# Fitting a nanobody to a ribonuclease P protein

This site mixes oily side chains with positively charged ones. Phenylalanine and isoleucine lie among lysines and arginine, so a binder has to cover nonpolar surface while accommodating the charges around it. The target is the protein component of ribonuclease P from Candidatus Borkfalkia, and the binder is a 118-residue nanobody. All structures and binding effects here are computed estimates that await experimental confirmation.

Target sequence: MYTRLKKNNEFQRLFTRGKKCFSPALIILYMPSDRMRLGVCVSKKHGKSVRRNRIKRLLREAFRRECPLFPRGYSVILIPKQAEEYSLSAFEKSLHSAMTREGLLK

Starting nanobody: QVQLVESGGGLVQAGGSLRLSCAASGSIFNILGRGWYRQAPGKERELVAAIEIRGSSIYYADSVKGRFTISRDNAKNTVYLQMNSLKPEDTAVYYCAAYDLKRLEEYWGQGTQVTVSS

Predicted starting complex, target first:
Amino acid sequence: MYTRLKKNNEFQRLFTRGKKCFSPALIILYMPSDRMRLGVCVSKKHGKSVRRNRIKRLLREAFRRECPLFPRGYSVILIPKQAEEYSLSAFEKSLHSAMTREGLLK
Amino acid sequence: QVQLVESGGGLVQAGGSLRLSCAASGSIFNILGRGWYRQAPGKERELVAAIEIRGSSIYYADSVKGRFTISRDNAKNTVYLQMNSLKPEDTAVYYCAAYDLKRLEEYWGQGTQVTVSS
């Protein structure tokens, strides 16, 4: 289970001080936290409002599925790469492999 | 605006090596990462390697690990892809990319052809 990042300064802290890792579908920013927290960043380059909202839903679902695998709390920002198509499986796969590579999963 | 200029592509025999270069110019201060994608005919573009410009994060696709090395020269605003032990399946157009984290934008070069003959 996770809570959402809400405050602008929480996002800025991750953008400036968080660790950043790259993967096929996502850029991932993270840092240790007392609990699991999620921010998603989707820009107008990703599409119009309906498309952006769908991307946000997919990112949150991918994170929800991976969240139990974390042994401790992290604040995480997910940023999708521009693509013609967005899929839950692609986001989930990129997230899992990246976090495994970073040593953040059980 | 970021401009990316790729070089170093060409024809090489299997087992051979090539080094790709990508120079960046323009508004590069906010570029967090640089990467290389490739696209073979009839296939989707895939991320091959990526590197964090002011940090240590590096990504390689499984198909190139141990054979390809991404590196950077920040003084020249240039990234390199050293490609060793090349295989025919590495044949593709290789695209340099740069990611502006502040604008959430990805910039692309023109692409350079790499052809690996058997």

Residues are numbered sequentially along each chain, not by an antibody scheme. Each design is built from and compared with the reference, the best design so far, which at first is the starting nanobody.

## 1. Tyr99 to Leu, Leu101 to Lys and Glu105 to Tyr

All three swaps are in the binder's CDR3. Tyr99 rests against the target's Ile27, Leu101 meets its Phe15, and Glu105 forms a salt bridge with its Lys45. When the swaps are introduced, the predicted complex is far weaker.

No reliable binding geometry emerges. Giving up a salt bridge and putting a charge beside Phe15 are both plausible costs, but their effects cannot be separated.

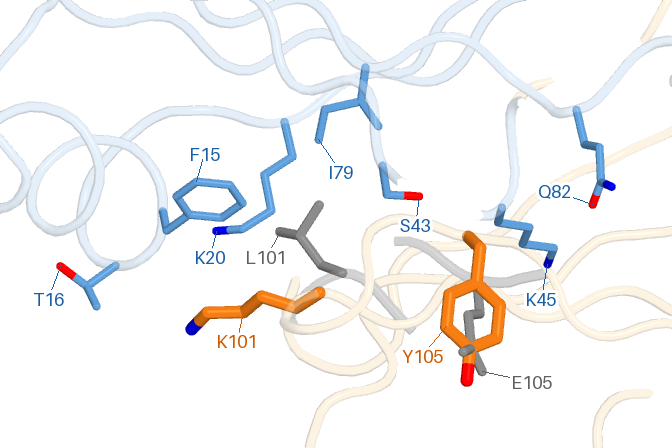
Leu101 to Lys and Glu105 to Tyr near the target's Phe15 and Lys45, with old side chains gray, new ones orange and target residues blue. In every panel, a dashed line is a polar contact in that particular model; the text goes by what most predictions agree on, which may be fewer bonds.

## 2. Gly33 to Tyr

Gly33, in CDR1, has no side chain and only grazes the target's Phe22. Binding-wise, the Tyr variant is predicted to be improved, and it becomes the reference.

The new ring lies against the target's Phe22, Ile27 and Lys81, and the residue hydrogen-bonds to Lys81. Tyrosine probably fills vacant space while offering a polar tip to the lysine. This apparently outweighs the contacts lost between binder Leu47 and target Ser23, and between binder Glu52 and target Lys20.

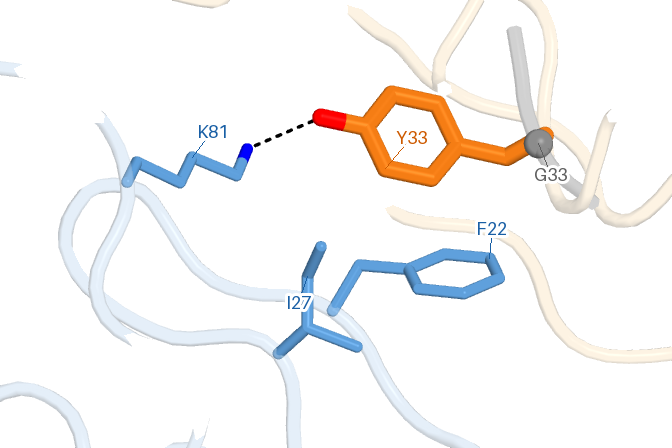
Gly33 to Tyr, with the target's Phe22, Ile27 and Lys81.

## 3. Arg103 to Thr

Arg103, in CDR3, makes no lasting contact with the target. Scored against the target, the Thr variant shows a predicted loss in affinity.

Threonine finds no partner either, so the contacts do not explain the result. Its branching close to the backbone may disturb the loop's shape.

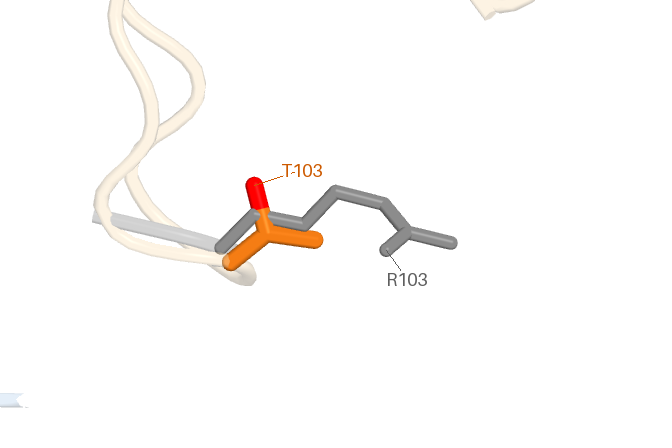
Arg103 to Thr, with no target residue near enough to draw.

## 4. Tyr59 to Ala

Tyr59, in CDR2, leans on the target's loop residue Pro24 and helix residue Arg101. Computed binding for the Ala variant is much weaker.

Alanine touches only the target's Phe22, and binder Tyr33 loses its hydrogen bond to Lys81. The large ring probably both covers Pro24 and helps set the binder's angle, which a methyl group cannot do.

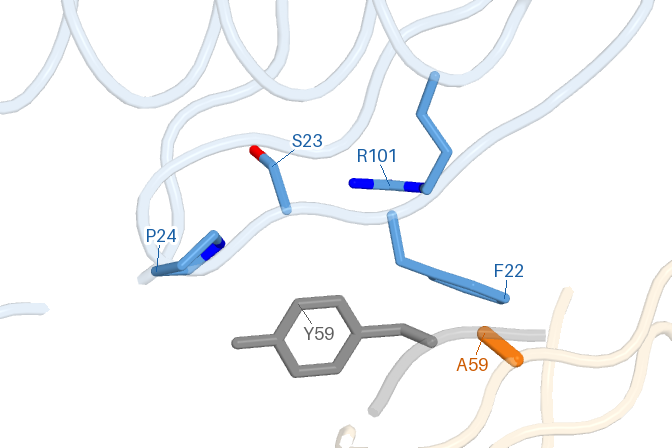
Tyr59 to Ala, with the target's Phe22, Pro24 and Arg101.

## 5. Ile58 to Arg and Arg103 to Thr

Neither Ile58 in CDR2 nor Arg103 in CDR3 engages the target consistently. For this binder, the pair of swaps is predicted to hinder binding severely.

Arg58 has no stable partner, and Thr103 just brushes the target's Ser43. Binder Glu52 regains the target's Lys20, but Tyr33 lets go of Lys81 and binder Ser57 leaves Phe22. The harm looks indirect. Thr103 is already unfavorable alone, and the added loss need not mean that Arg58 is poor in other settings.

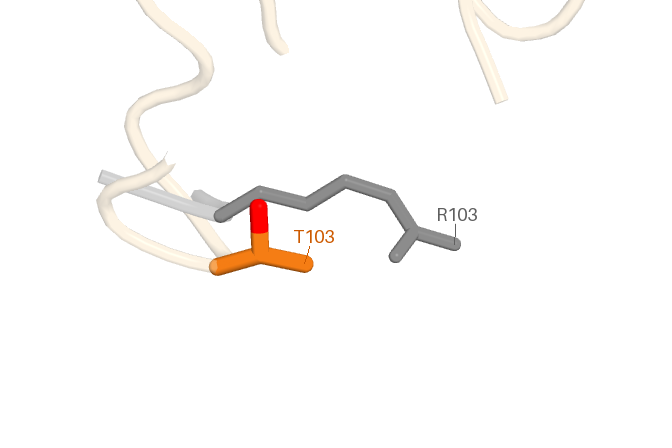
Arg103 to Thr in this double variant, with no target residue close enough to show.

## 6. Tyr99 to His

Tyr99 of CDR3 sits against Ile27 on a target strand. With His in its place, the modelled complex is far weaker.

Histidine keeps Ile27 and adds Phe22. However, binder Tyr33 shifts from the target's Lys81 to Lys20, bonding to its backbone, and Phe22 trades binder Glu52 for Leu47. The smaller, more polar ring seems to rearrange its neighbors, so new contacts need not mean a better fit.

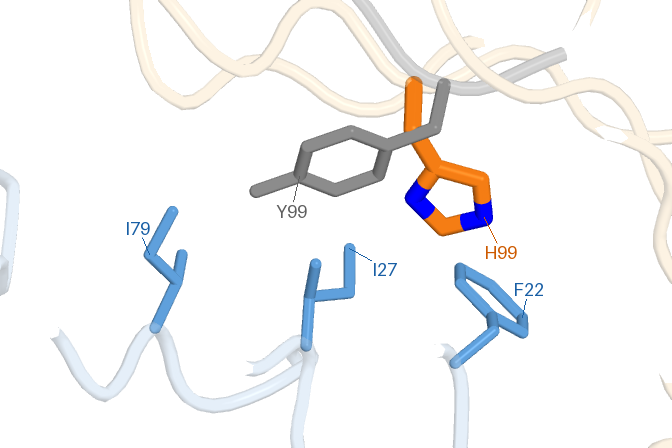
Tyr99 to His, with the target's Phe22, Ile27 and Ile79.

## 7. Leu32 to Asp, Ala50 to Val and Tyr59 to Arg

In the starting complex, Leu32 of CDR1 touches the target's Lys20 and Phe22, and Ala50 of CDR2 also meets Phe22. Tyr59 covers the target's Pro24 and Arg101. Predicted binding of the triple variant is badly impaired.

The model cannot place it with confidence. Aspartate brings charge to a nonpolar contact, valine may crowd Phe22, and arginine may repel the target's Arg101. Any of these could contribute.

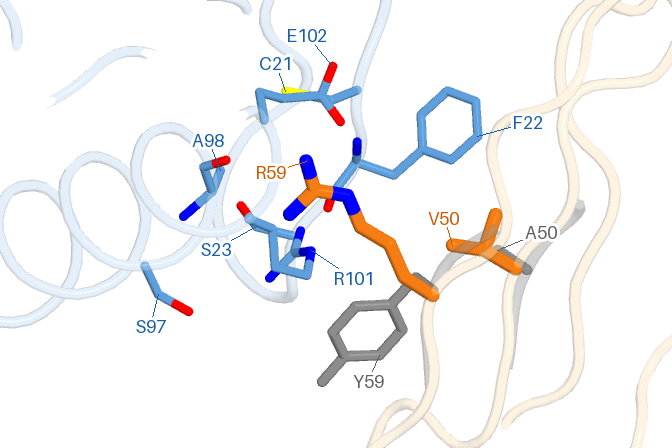
Tyr59 to Arg and Ala50 to Val, laid onto the earlier design's pose, with the target's Phe22, Ser23 and Arg101.

## 8. Tyr33 to Trp

Tyr33 fits among the target's Phe22, Ile27 and Lys81, hydrogen-bonding to the last. The Trp variant shows a large loss in predicted affinity.

Its placement on the target is uncertain. The wider indole may not fit, and it has no hydroxyl to accept a hydrogen bond from lysine. Being aromatic is apparently not enough here.

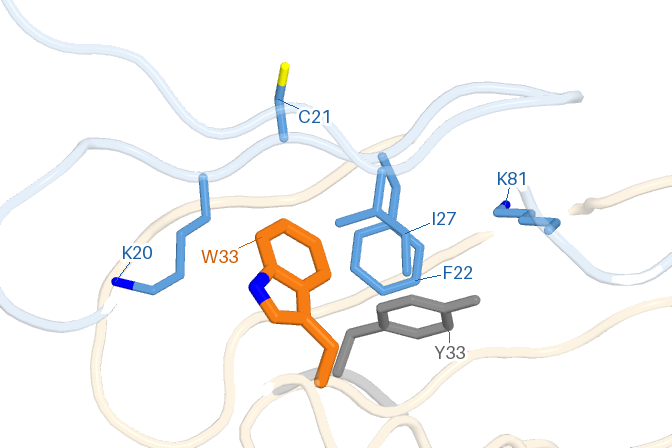
Tyr33 to Trp, with the target's Phe22, Ile27 and Lys81.

## 9. Glu52 to Gln, Arg54 to Gly and Ile58 to Arg

These swaps all fall in CDR2, where Glu52 touches the target's Phe22 while Arg54 and Ile58 have no regular partner. Computed binding is tighter, and this design becomes the reference.

Gln52 keeps Phe22 and hydrogen-bonds to the backbone of the target's Lys20, a role binder Ser57 gives up along with its Phe22 contact. Binder Leu47 gains the target's Pro24. Gly54 stays clear, and Arg58 only skims the target's Arg101. An amide can donate a hydrogen bond where a carboxylate cannot, which may suit this strand, though no swap is tested alone.

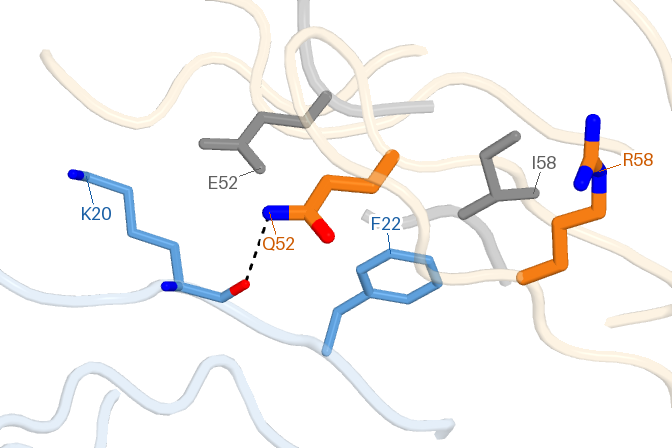
Glu52 to Gln and Ile58 to Arg, with the target's Lys20 and Phe22.

## 10. Ile53 to Met and Leu101 to Met

Ile53 in CDR2 has no persistent target contact, while Leu101 in CDR3 touches the target's Phe15 and Lys20. Together the swaps are predicted to help binding, making this the new reference.

Met53 remains out of contact. Met101 keeps both partners and also reaches the target's Ile27. Its longer, flexible chain may follow this nonpolar surface better, but a contribution from Met53 cannot be excluded.

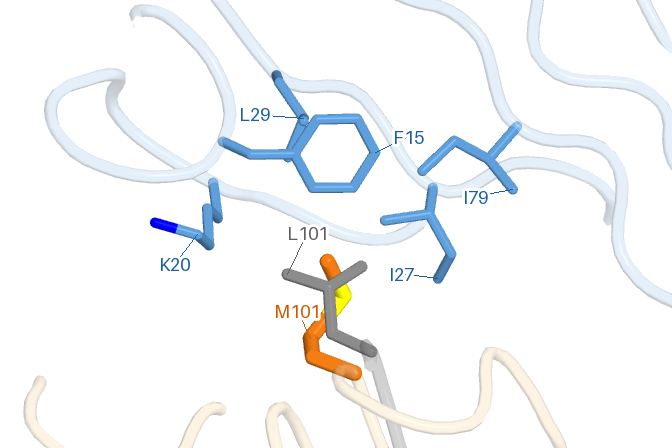
Leu101 to Met, with the target's Phe15, Lys20 and Ile27.

## 11. Tyr59 to Thr and Glu105 to Ile

Tyr59 now lies against the target's Phe22 and Pro24, and Glu105 pairs with its Lys45. When both swaps are introduced, the predicted complex is much weaker.

Thr59 retains only Phe22, and Ile105 touches Lys45 without a salt bridge. Hydrogen bonds also vanish between binder Ser57 and target Arg101, and between the binder's Arg103 backbone and Lys45. Uncovering Pro24 echoes the alanine design, although the missing charge may matter too.

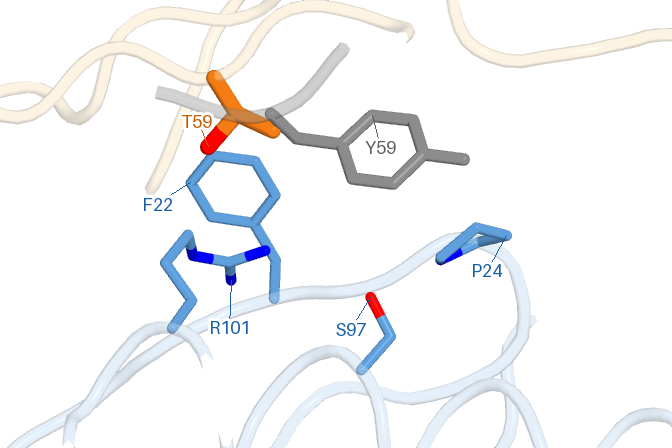
Tyr59 to Thr, with the target's Phe22, Pro24 and Arg101.

## 12. Arg103 to Tyr

In the current reference, Arg103 hydrogen-bonds through its backbone to the target's Lys45. Binding-wise, the Tyr variant is predicted to be about unchanged, so the reference stays.

Tyr103 makes the same bond, which needs no particular side chain. The earlier cost of threonine may therefore reflect its shape more than the loss of charge, though it was tried in a different background.

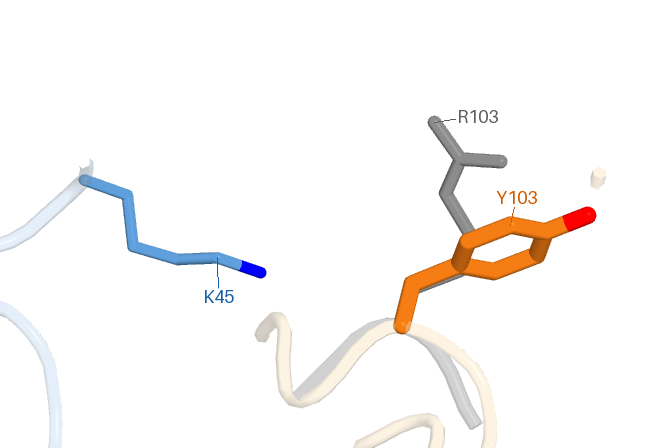
Arg103 to Tyr, with the target's Lys45.

## 13. Tyr33 to Asp and Met101 to Trp

Tyr33 contacts the target's Phe22, Ile27 and Lys81, while Met101 spans its Phe15, Lys20 and Ile27. This variant shows a steep loss in computed affinity.

No dependable complex is modelled. Aspartate could in principle pair with Lys81, but it is short and cannot replace the ring's nonpolar surface. Tryptophan may also be too bulky for methionine's space.

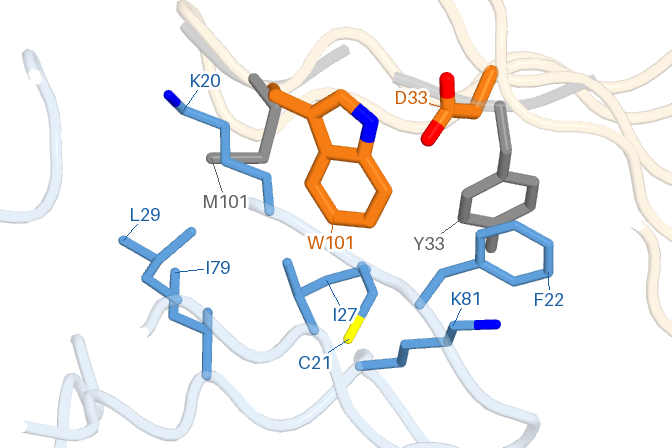
Met101 to Trp and Tyr33 to Asp, laid onto the earlier design's pose, with the target's Lys20, Phe22, Ile27 and Lys81.

## 14. Ser57 to Thr, Arg58 to His and Glu106 to Gln

In CDR2, Ser57 hydrogen-bonds to the target's Arg101, which Arg58 lightly touches. Glu106 in CDR3 grazes the target's Lys81. Computed binding for the three swaps is weaker.

Thr57 meets Arg101 without the hydrogen bond, His58 remains marginal, and Gln106 drifts from Lys81. The lost bond and the removal of a negative charge near lysine are both possible causes.

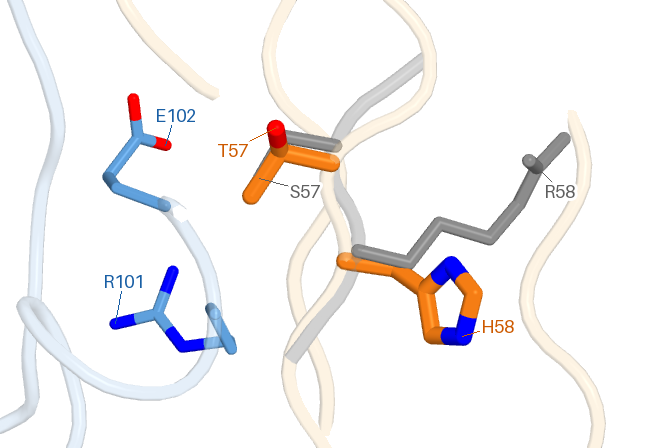
Ser57 to Thr and Arg58 to His, with the target's Arg101 and Glu102.

## 15. Tyr33 to Val

Tyr33 links the target's Phe22 and Ile27 to a hydrogen bond with Lys81. For this binder, Val is predicted to hinder binding greatly.

The model finds no trustworthy arrangement. Valine is nonpolar but short and has no polar tip. Taken with glycine and tryptophan, this suggests that the position needs tyrosine's particular combination of reach, flatness and hydroxyl.

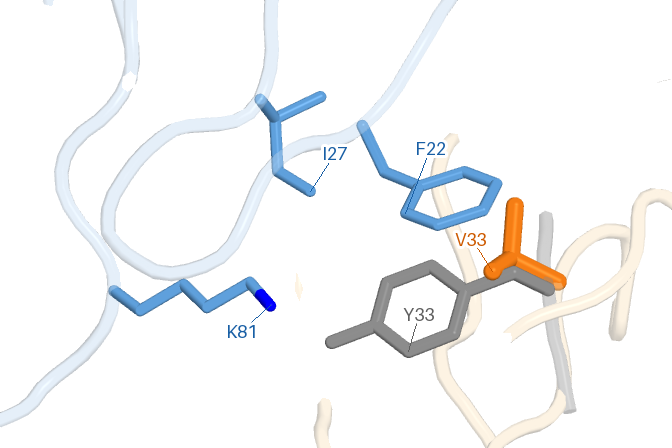
Tyr33 to Val, laid onto the earlier design's pose, with the target's Phe22, Ile27 and Lys81.

## 16. Leu32 to Pro, Ile51 to Tyr and Tyr59 to Glu

Leu32 now touches the target's Lys20 and Ile27, Ile51 of CDR2 brushes its Phe22, and Tyr59 covers Phe22 and Pro24. With these swaps, the predicted complex is far weaker.

Its geometry is unresolved. Proline may distort CDR1, tyrosine may crowd CDR2, and glutamate puts charge against nonpolar residues. The individual costs are unknown.

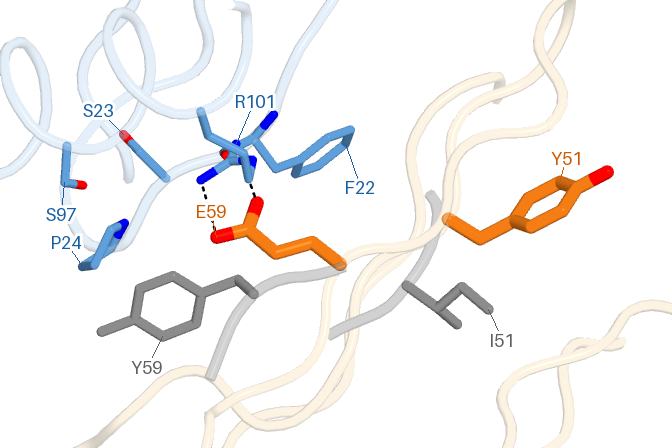
Tyr59 to Glu and Ile51 to Tyr, with the target's Phe22, Pro24 and Arg101.

## What this target wants from a binder

The best overall is design 10, which has a confidently modelled interface and is predicted to bind far better than the start. It carries Gly33 to Tyr, Glu52 to Gln, Ile53 to Met, Arg54 to Gly, Ile58 to Arg and Leu101 to Met.

Final nanobody: QVQLVESGGGLVQAGGSLRLSCAASGSIFNILYRGWYRQAPGKERELVAAIQMGGSSRYYADSVKGRFTISRDNAKNTVYLQMNSLKPEDTAVYYCAAYDMKRLEEYWGQGTQVTVSS

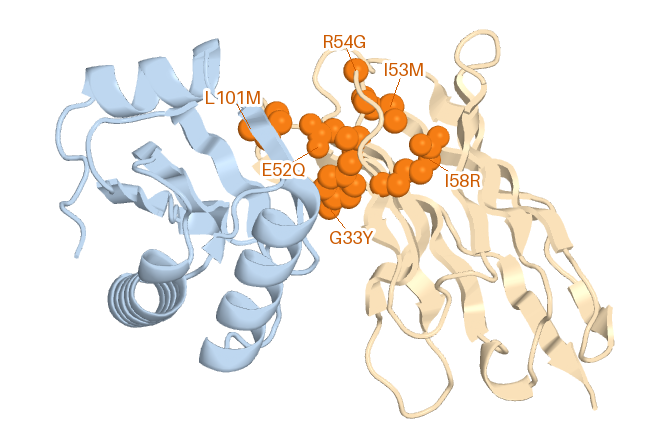
The final complex, with the target pale blue, the binder pale orange and side chains that differ from the start as orange spheres.

The predictions favor covering the target's Phe22, Pro24 and Ile27 with tyrosines at binder positions 33, 59 and 99, each supported by single swaps. Nonpolar Leu32, Leu47, Ala50 and Leu104 extend that cover, and flexible Met101 reaches the target's Phe15.

Around this core, the models favor polar partners: binder Tyr33 and framework Tyr37 for the target's Lys81, Gln52 for the Lys20 backbone, Ser57 for Arg101, and Glu105 for Lys45. Tyr37 is never varied, and the evidence for Gln52, Ser57, Met101 and Glu105 comes from combined swaps.

The predictions argue against shrinking those three core tyrosines, enlarging position 33 to tryptophan, or placing threonine at 103, where arginine and tyrosine fare alike. Every design that puts a new charge on a nonpolar contact also fares badly, though always alongside other swaps. Despite the target's many positive charges, the favored binder covers its oily center and meets those charges at the rim.